Client: I have a nanobody against a (2Fe-2S) ferredoxin domain-containing protein from Planctomycetota. Residues are numbered sequentially along each chain as shown.
Target sequence: MTSDQDSAAPAAPLTTKVKPPAQILFCKGCCCGKTERGLPEVPVDRLKAIWKSEKLNKGVQLTISGCLGPCDLPNVAVVVTPQGTEWYGRLDGDAHYDAIIDWARACLAEGSALPMPKSLEPNRFERF
Starting nanobody: QVQLQESGGGLVQAGGSLRLSCAASGRTDSIFSMGWFRQAPGKEREFVAAITLRRGFTYDADSVKGRFAISRDNAKNTVYLQMNSLKPEDTAVYYCAANESPYGFLSVEAYDYWGQGTQVTVSS

Modelled complex:
């Protein structure tokens, strides 16, 4: 080989072995979860317990985040997939969180990022 | 357009075993999950077990966990419920069901196709 191989090769991109098909981030803070201000609960303990007991992180990574920005739409969640992001607001009560849990179960069972259930379509908003 | 046929029910002594089968026919390539539900006299139909057909993920109700096991055949159009350590409380009509949607497959309400049911009776 000639000296052309002496030039530094570009650094390889970083990789990770943890590659779930989707991630969901729940806003907790700022306005989200402020029940003392009359705003809806974010059921963090329930979500964490279900994710742990059903090992849902292999299908959808659960992240409890601080404020995500849209403080006029509590409570907010963001779904992140290889295809992009989807923003959901005004999440309130068991029906919304049950639908998200069902969605996470479906993603795990299928091994891919499935669309959010239609019952949550009214909660979808354009962030950008 | 999916038809379901259960078999394998019967009378068994407490502590015994039964194996239920459910064969799906018709438009079976549209099925996401199949499951077993049961209904005792005077009670609502309740979830027992489910399996997703493509990847074979299994789910069991807490009341049967460790005692019942759902499985599927290689052709993915027949599911089985192996029922071990049977108790008199397991006495019910057992229904096979199929669901084309990936959502809510642990809930009775999500299932559109139902078999006729097979009686399981567990005596003391």
């Amino acid at each position: 080989m000639t000296s052309d191989q002496d030039s530094a090769a570009p650094a390889a991109p970083l990789t990770t072995k943890v590659k779930p098909p989707a991630q969901i981030l729940f806003c907790k803070g700022c306005c989200c979860g402020k029940t003392e201000r009359g705003l809806p609960e974010v059921p963090v303990d329930r979500l964490k317990a279900i994710w742990k007991s059903e090992k849902l992180n292999k299908g959808v990574q659960l992240t409890i985040s601080g404020c995500l920005g849209p403080c006029d739409l509590p409570n907010v969640a963001v779904v992140v997939t290889p295809q992009g992001t989807e923003w959901y607001g005004r999440l309130d009560g068991d029906a919304h969180y049950d639908a998200i849990i069902d969605w996470a179960r479906a993603c795990l069972a299928e091994g891919s990022a499935l669309p959010m259930p239609k019952s949550l379509e009214p909660n979808r908003f354009e962030r950008f | 357009q999916v038809q379901l046929q259960e078999s394998g029910g019967g009378l068994v002594q407490a502590g015994g075993s039964l194996r239920l089968s459910c064969a799906a026919s018709g438009r079976t390539d549209s099925i996401f999950s199949m499951g077993w539900f049961r209904q005792a006299p005077g009670k609502e139909r309740e979830f027992v077990a489910a399996i997703t057909l493509r990847r074979g993920f299994t789910y069991d109700a807490d009341s049967v966990k460790g005692r019942f096991a759902i499985s599927r055949d290689n052709a993915k159009n027949t599911v089985y419920l192996q029922m071990n350590s049977l108790k008199p409380e397991d006495t019910a009509v057992y229904y096979c069901a199929a669901n084309e949607s990936p959502y809510g497959f642990l809930s009775v309400e999500a299932y559109d196709y139902w078999g006729q049911g097979t009686q399981v009776t567990v005596s003391s």
How does the starting design sit on the target?

Consultant: In the model, it grips the target's helical residues up to E110 and the loop that follows. From CDR1, F32 rests on the target's E110. From CDR2, R54 forms a salt bridge with E110 and a hydrogen bond to its backbone, R55 hydrogen-bonds to the backbone of L108, and F57 covers L108 and A109. CDR3 brings P102 to L114, Y103 to W103, A106 and P117, and both F105 and L106 to R105. The side chain of Y103 also hydrogen-bonds to the backbone of P115. These structures are computed, and the binding outcomes are judged from their interfaces, so nothing here is a laboratory measurement.

Client: The first candidate changes G to V at position 104, in CDR3 right after Y103. What does it do?

Consultant: Predicted affinity decreases sharply, and the parent sequence stays as it is. In the parent, G104 only just reaches the target's D102. With V104 the model no longer settles on a dependable arrangement, so there are no new contacts to read. One plausible reason is that V places a nonpolar side chain near a charged aspartate without much surface to compensate.

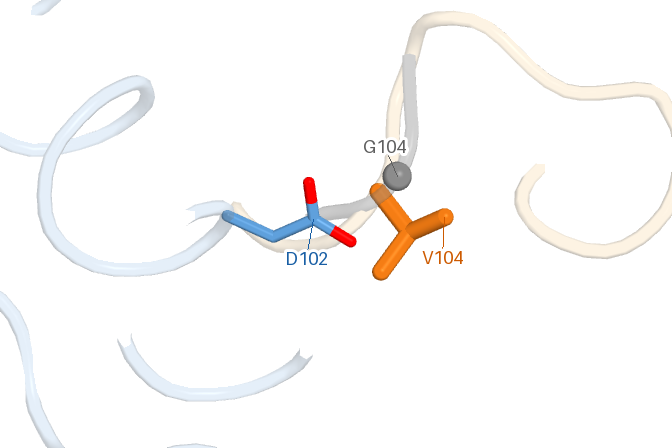
G to V at position 104 beside the target's D102, with the old side chain in gray, the new one in orange and the target in blue. Only one of the repeated predictions is pictured each time, with dashes for its possible hydrogen bonds; the text goes by what most predictions agree on, which may be fewer bonds.

Client: Next door, the candidate is Y to V at position 103, also in CDR3.

Consultant: The predicted effect is strongly negative, so this substitution is dropped. Y103 lies against the target's W103, A106 and P117, and its side chain hydrogen-bonds to the backbone of P115. The V103 model gives no trustworthy placement. V has neither an aromatic ring nor a polar group, so it probably cannot replace either kind of contact.

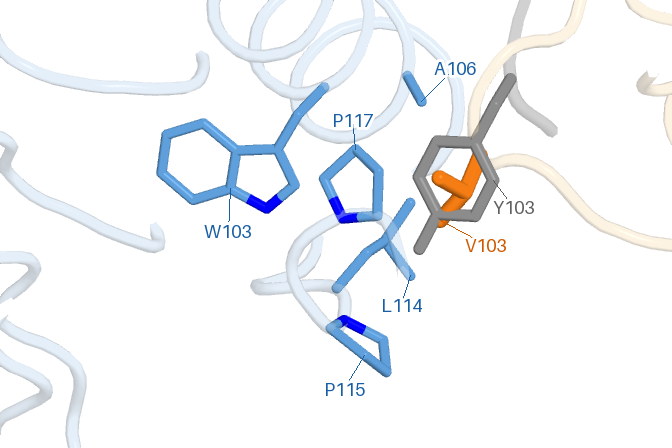
Y to V at position 103, near the target's W103, A106, L114, P115 and P117.

Client: Back to position 104, this time G to W, from the same starting sequence.

Consultant: Predicted affinity increases, and W104 joins the parent sequence. Where G104 made almost no contact, W104 lies against the target's D98, A99 and D102, and its backbone hydrogen-bonds to D102. F105 also gains contact with A109, while Y103 gives up W103 and A106. The large aromatic surface of W likely outweighs those losses, whereas V offers far less surface at the same spot.

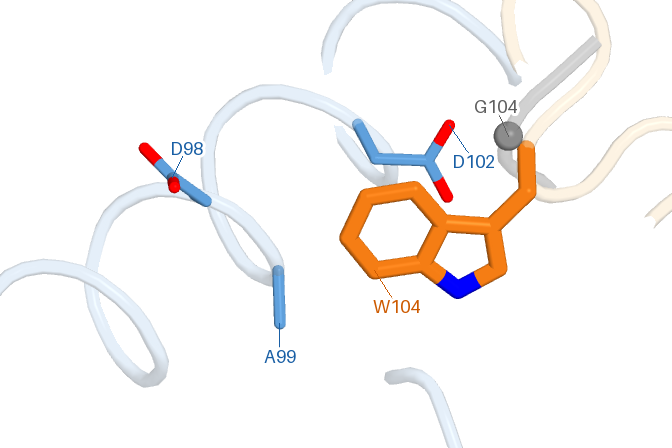
G to W at position 104, with the target's D98, A99 and D102.

Client: In CDR2, the candidate is F to L at position 57, where the parent residue covers the target's L108.

Consultant: Predicted affinity is essentially unchanged, so the parent sequence keeps F57. L57 touches A109 instead of L108, and the salt bridge between the binder's R54 and the target's E110 disappears from the model. Both F and L are nonpolar, which may be why this greasy patch tolerates either one.

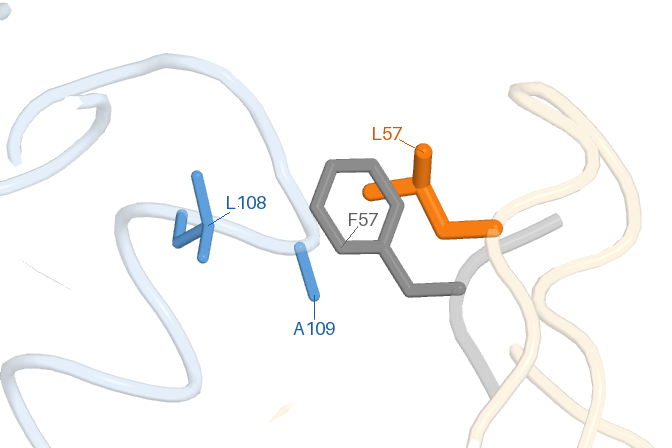
F to L at position 57, facing the target's L108 and A109.

Client: What about F to Y at position 32, in CDR1, where F32 meets the target's A109 and E110?

Consultant: This one is expected to enhance affinity, and Y32 is carried forward. Y32 keeps its contact with E110 but loses A109. Around it, R54 now also lies against E110, and R55 reaches A109 and G111. Y keeps the ring and adds a polar hydroxyl, which is probably more at home beside a charged glutamate.

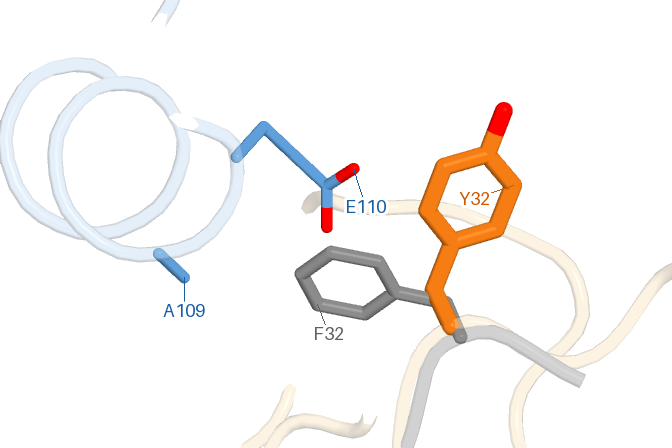
F to Y at position 32, beside the target's A109 and E110.

Client: Position 106 in CDR3 holds L, which leans on the target's R105. The candidate is L to I.

Consultant: A large drop in predicted affinity follows, and L106 stays. The model with I106 finds no reliable pose. L and I are equally nonpolar and the same size, so the difference presumably lies in shape, as I branches closer to the backbone. The single contact with R105 does not explain so large a loss.

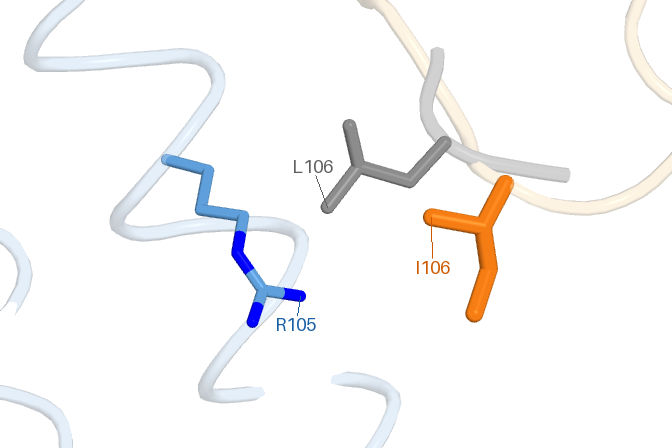
L to I at position 106, laid onto the parent's pose near the target's R105.

Client: And R to L at position 55, in CDR2?

Consultant: Affinity is expected to fall steeply, so R55 remains in the parent sequence. Its side chain hydrogen-bonds to the backbone of the target's L108 and lies against A109 and G111. With L55 the modelled complex loses any clear arrangement. L cannot form that hydrogen bond and carries no charge, which is the likeliest reason for the loss.

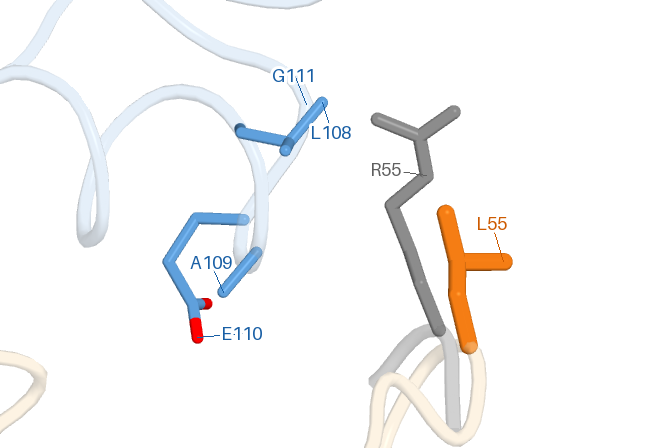
R to L at position 55, laid onto the parent's pose near the target's L108, A109, E110 and G111.

Client: T52, also in CDR2, sits against the target's A109. How does T to V at position 52 fare?

Consultant: The predicted effect is neutral, and the parent sequence keeps T52. V52 hardly meets A109, and nearby contacts are reshuffled. Y32 gains a hydrogen bond to E110, while R55 now hydrogen-bonds to the backbones of A109 and E110 rather than L108. R54 and R55 lose some of their packing. The gains and losses may simply cancel out, since T and V are similar in size.

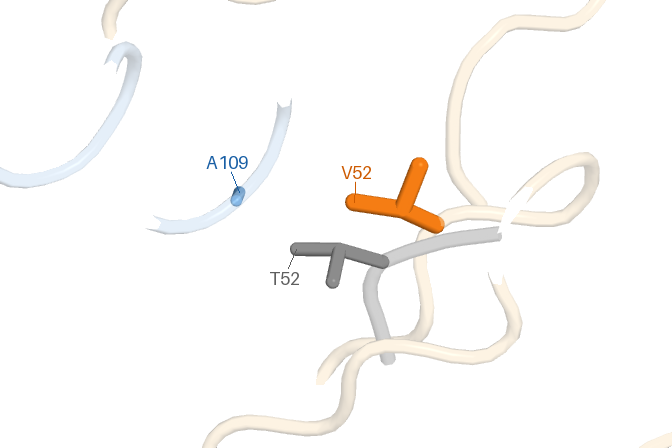
T to V at position 52, next to the target's A109.

Client: Position 103 again, now Y to R. In the current parent, Y103 touches the target's A106 and L114.

Consultant: Predicted affinity decreases by a wide margin, so Y103 is kept. Besides those two contacts, the parent side chain hydrogen-bonds to the backbone of P115. R103 leaves the model without a convincing pose. R can hydrogen-bond, but it has no aromatic ring and brings a positive charge to a largely nonpolar pocket, which is a reasonable explanation for the loss.

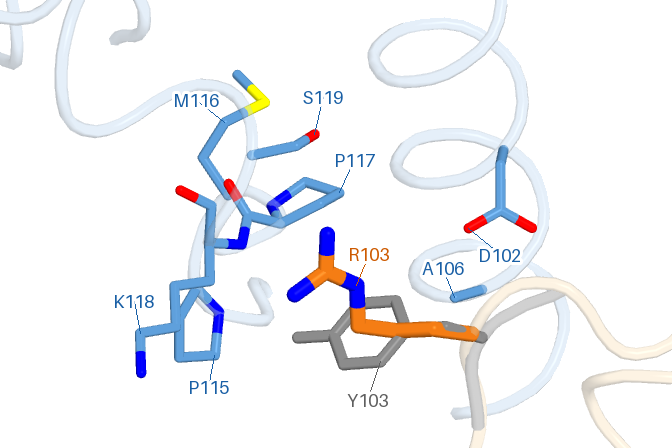
Y to R at position 103, laid onto the parent's pose near the target's D102, A106, P115, M116, P117, K118 and S119.

Client: Position 57 returns as well, with F to W. F57 now covers both L108 and A109 of the target.

Consultant: The substitution is expected to reduce affinity severely, and F57 stays in place. No stable arrangement emerges with W57. W is nonpolar enough for this patch but bulkier than F, so lack of room is a fair inference, and it fits with the smaller L being tolerated here.

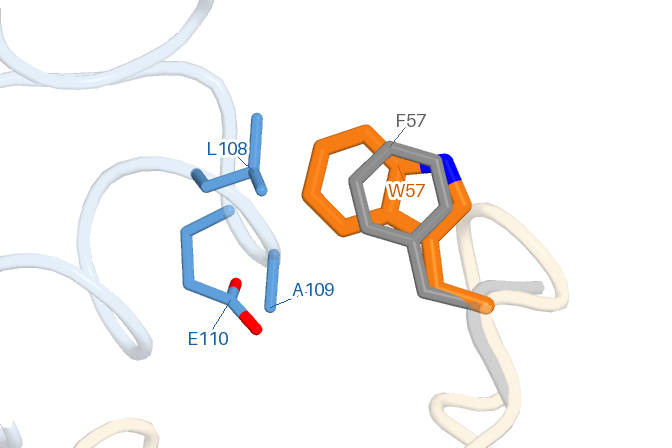
F to W at position 57, laid onto the parent's pose near the target's L108, A109 and E110.

Client: Now Y to N at position 103, a small polar residue in place of the aromatic one.

Consultant: Again the predicted effect is strongly negative, and the parent sequence does not change. Y103 still contacts the target's A106 and L114 and hydrogen-bonds to the backbone of P115, while N103 yields no pose worth reading. N is polar but lacks a ring, so it probably gives up the nonpolar contact that Y provides.

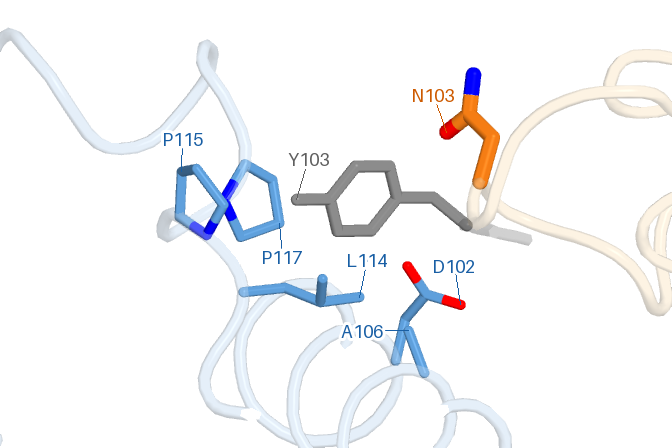
Y to N at position 103, laid onto the parent's pose near the target's D102, A106, L114, P115 and P117.

Client: The next candidate carries two substitutions: T to P at position 52 in CDR2, and W to Y at position 104 in CDR3.

Consultant: Predicted affinity decreases, though less drastically than in many of the failures so far, and neither substitution is kept. P52 still touches the target's A109. Y104 holds on to D102 and picks up P117, but loses D98, A99 and the backbone hydrogen bond to D102. The smaller ring of Y may cover less of the helix, but with both changes made together, the loss cannot be assigned to either one.

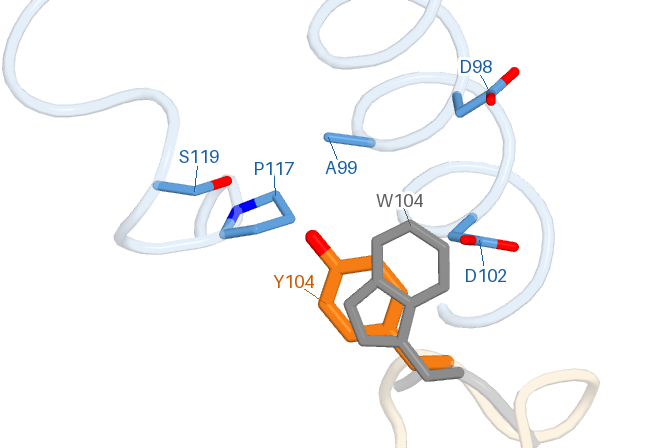
W to Y at position 104, with the target's D98, A99, D102, P117 and S119.

Client: Near the end of CDR2, Y59 only grazes the target's E54 and L108. What does Y to G at position 59 do?

Consultant: It brings a severe fall in predicted affinity, and Y59 remains. G59 has no lasting contact with the target. Elsewhere, Y32 gains a hydrogen bond to E110 and R55 gains two to the backbones of A109 and E110, yet Y32, T52 and R54 lose their packing. G has no side chain to offer, which probably matters, but such slight parent contacts do not fully explain the size of the drop.

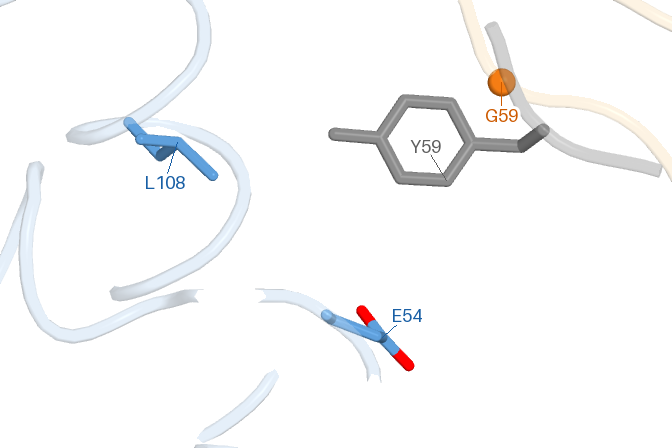
Y to G at position 59, near the target's E54 and L108.

Client: Another double candidate: F to L at position 57 in CDR2, and N to L at position 99 in CDR3, where N99 has no steady contact with the target.

Consultant: Predicted affinity increases, and both substitutions enter the parent sequence. L57 covers L108 and A109 just as F57 does, L99 still makes no steady contact with the target, and R55 loses G111. The contacts therefore do not explain the gain. F to L alone is neutral in an earlier parent, which hints at a contribution from L99, but N to L is never tested by itself, so the credit stays shared.

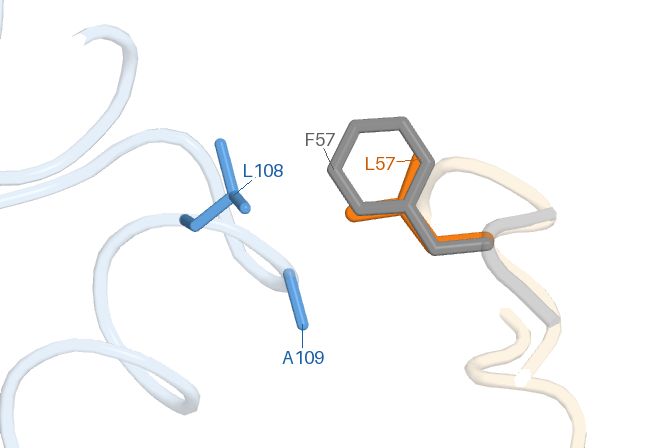
F to L at position 57, with the target's L108 and A109.

Client: P102 in CDR3 lies against the target's E110 and L114. The candidate is P to M at position 102.

Consultant: Affinity is predicted to drop heavily, so P102 stays. With M102 the model cannot commit to a placement. M is nonpolar too, but its chain is long and flexible where P is compact and rigid, and that lost rigidity is a likely cause.

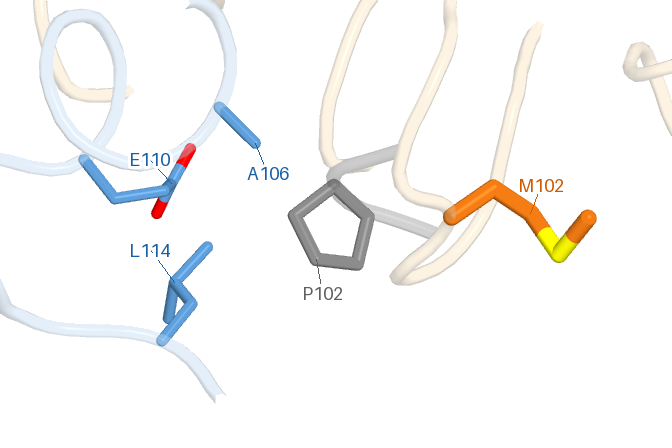
P to M at position 102, laid onto the parent's pose near the target's A106, E110 and L114.

Client: L to I at position 106 comes round again, now with L57 and L99 in the parent sequence. Does the new background matter?

Consultant: It makes no visible difference: the substitution is still expected to reduce affinity greatly, and L106 is retained. L106 rests on the target's R105 as before, and I106 again leaves the pose unresolved. The repeat supports the idea that side-chain shape matters here, although the listed contact still says little about why.

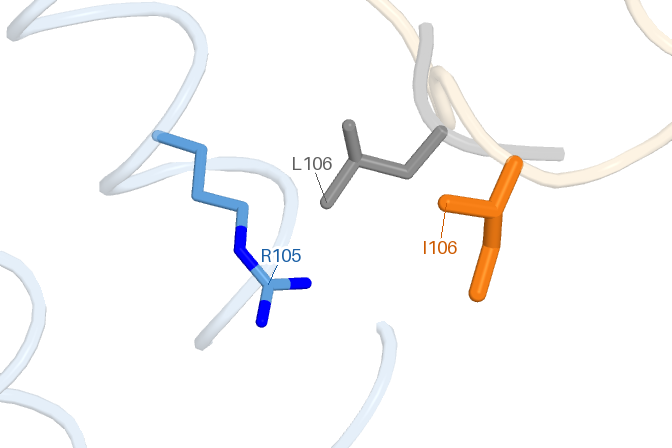
L to I at position 106, laid onto the updated parent's pose near the target's R105.

Client: Position 59 is also revisited, with Y to W.

Consultant: The predicted effect is positive, and W59 becomes part of the parent sequence. Where Y59 barely reaches E54 and L108, W59 hydrogen-bonds to E54 and lies against E54, R105 and L108. The cost is L57's contact with A109. W combines a large aromatic surface with the ability to hydrogen-bond, which plausibly suits this mix of charged and nonpolar neighbors.

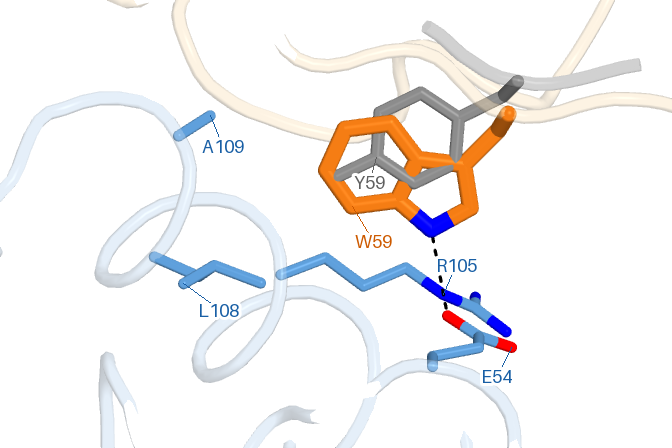
Y to W at position 59, with the target's E54, R105, L108 and A109.

Client: F105 in CDR3 touches the target's R105 and A109. How does F to Y at position 105 do?

Consultant: Predicted affinity decreases markedly, and F105 is kept. Y105 leaves the model with no pose to rely on. The only addition is a hydroxyl, so the likely problem is a polar group at a spot that favors a purely nonpolar ring.

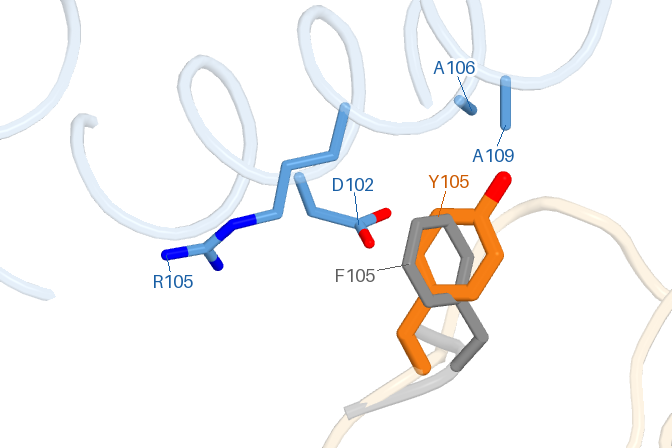
F to Y at position 105, laid onto the parent's pose near the target's D102, R105, A106 and A109.

Client: Which sequence stands as the overall best?

Consultant: It is the parent sequence that carries W59, together with Y32, L57, L99 and W104. Its predicted affinity is far higher than that of the starting design, and its modelled interface is confident.
Final nanobody: QVQLQESGGGLVQAGGSLRLSCAASGRTDSIYSMGWFRQAPGKEREFVAAITLRRGLTWDADSVKGRFAISRDNAKNTVYLQMNSLKPEDTAVYYCAALESPYWFLSVEAYDYWGQGTQVTVSS

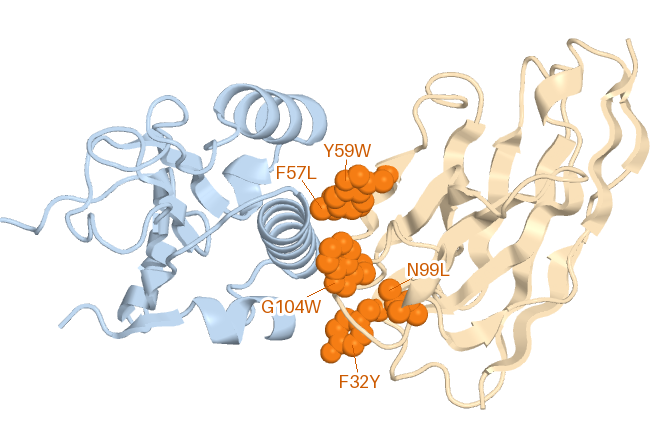
The whole final complex, with the target in pale blue, the binder in pale orange and the side chains that differ from the start as orange spheres.

Client: What, then, does this target want from a binder?

Consultant: The predictions favor aromatic side chains at several points along the helix. W at position 104 covers the target's D98, A99 and D102, and W at position 59 joins E54, R105 and L108. Y at position 103 appears to need both its ring and its hydrogen bond to the backbone of P115, since V, R and N all fare badly. Y at position 32 suits the neighborhood of E110, while position 105 favors F without the hydroxyl.

Arginine serves the end of the helix. R55 hydrogen-bonds to the backbone of L108, and replacing it with L is predicted to be very costly. R54 pairs with the negative charge of E110, though it is never varied, so its importance is inferred from contacts alone.

Elsewhere, shape seems to matter. Position 57 accepts F or L against L108 and A109, but not the bulkier W. Position 102 favors compact P over flexible M, and position 106 favors L over I in both backgrounds tried. Position 52 tolerates T or V, while P there is seen only alongside W to Y at position 104, so its own effect is unknown. L at position 99 arrives with a gain but is never isolated.

The predictions advise against V at position 104, G at position 59 and any loss of the ring at position 103. Whether the final sequence truly binds remains to be tested.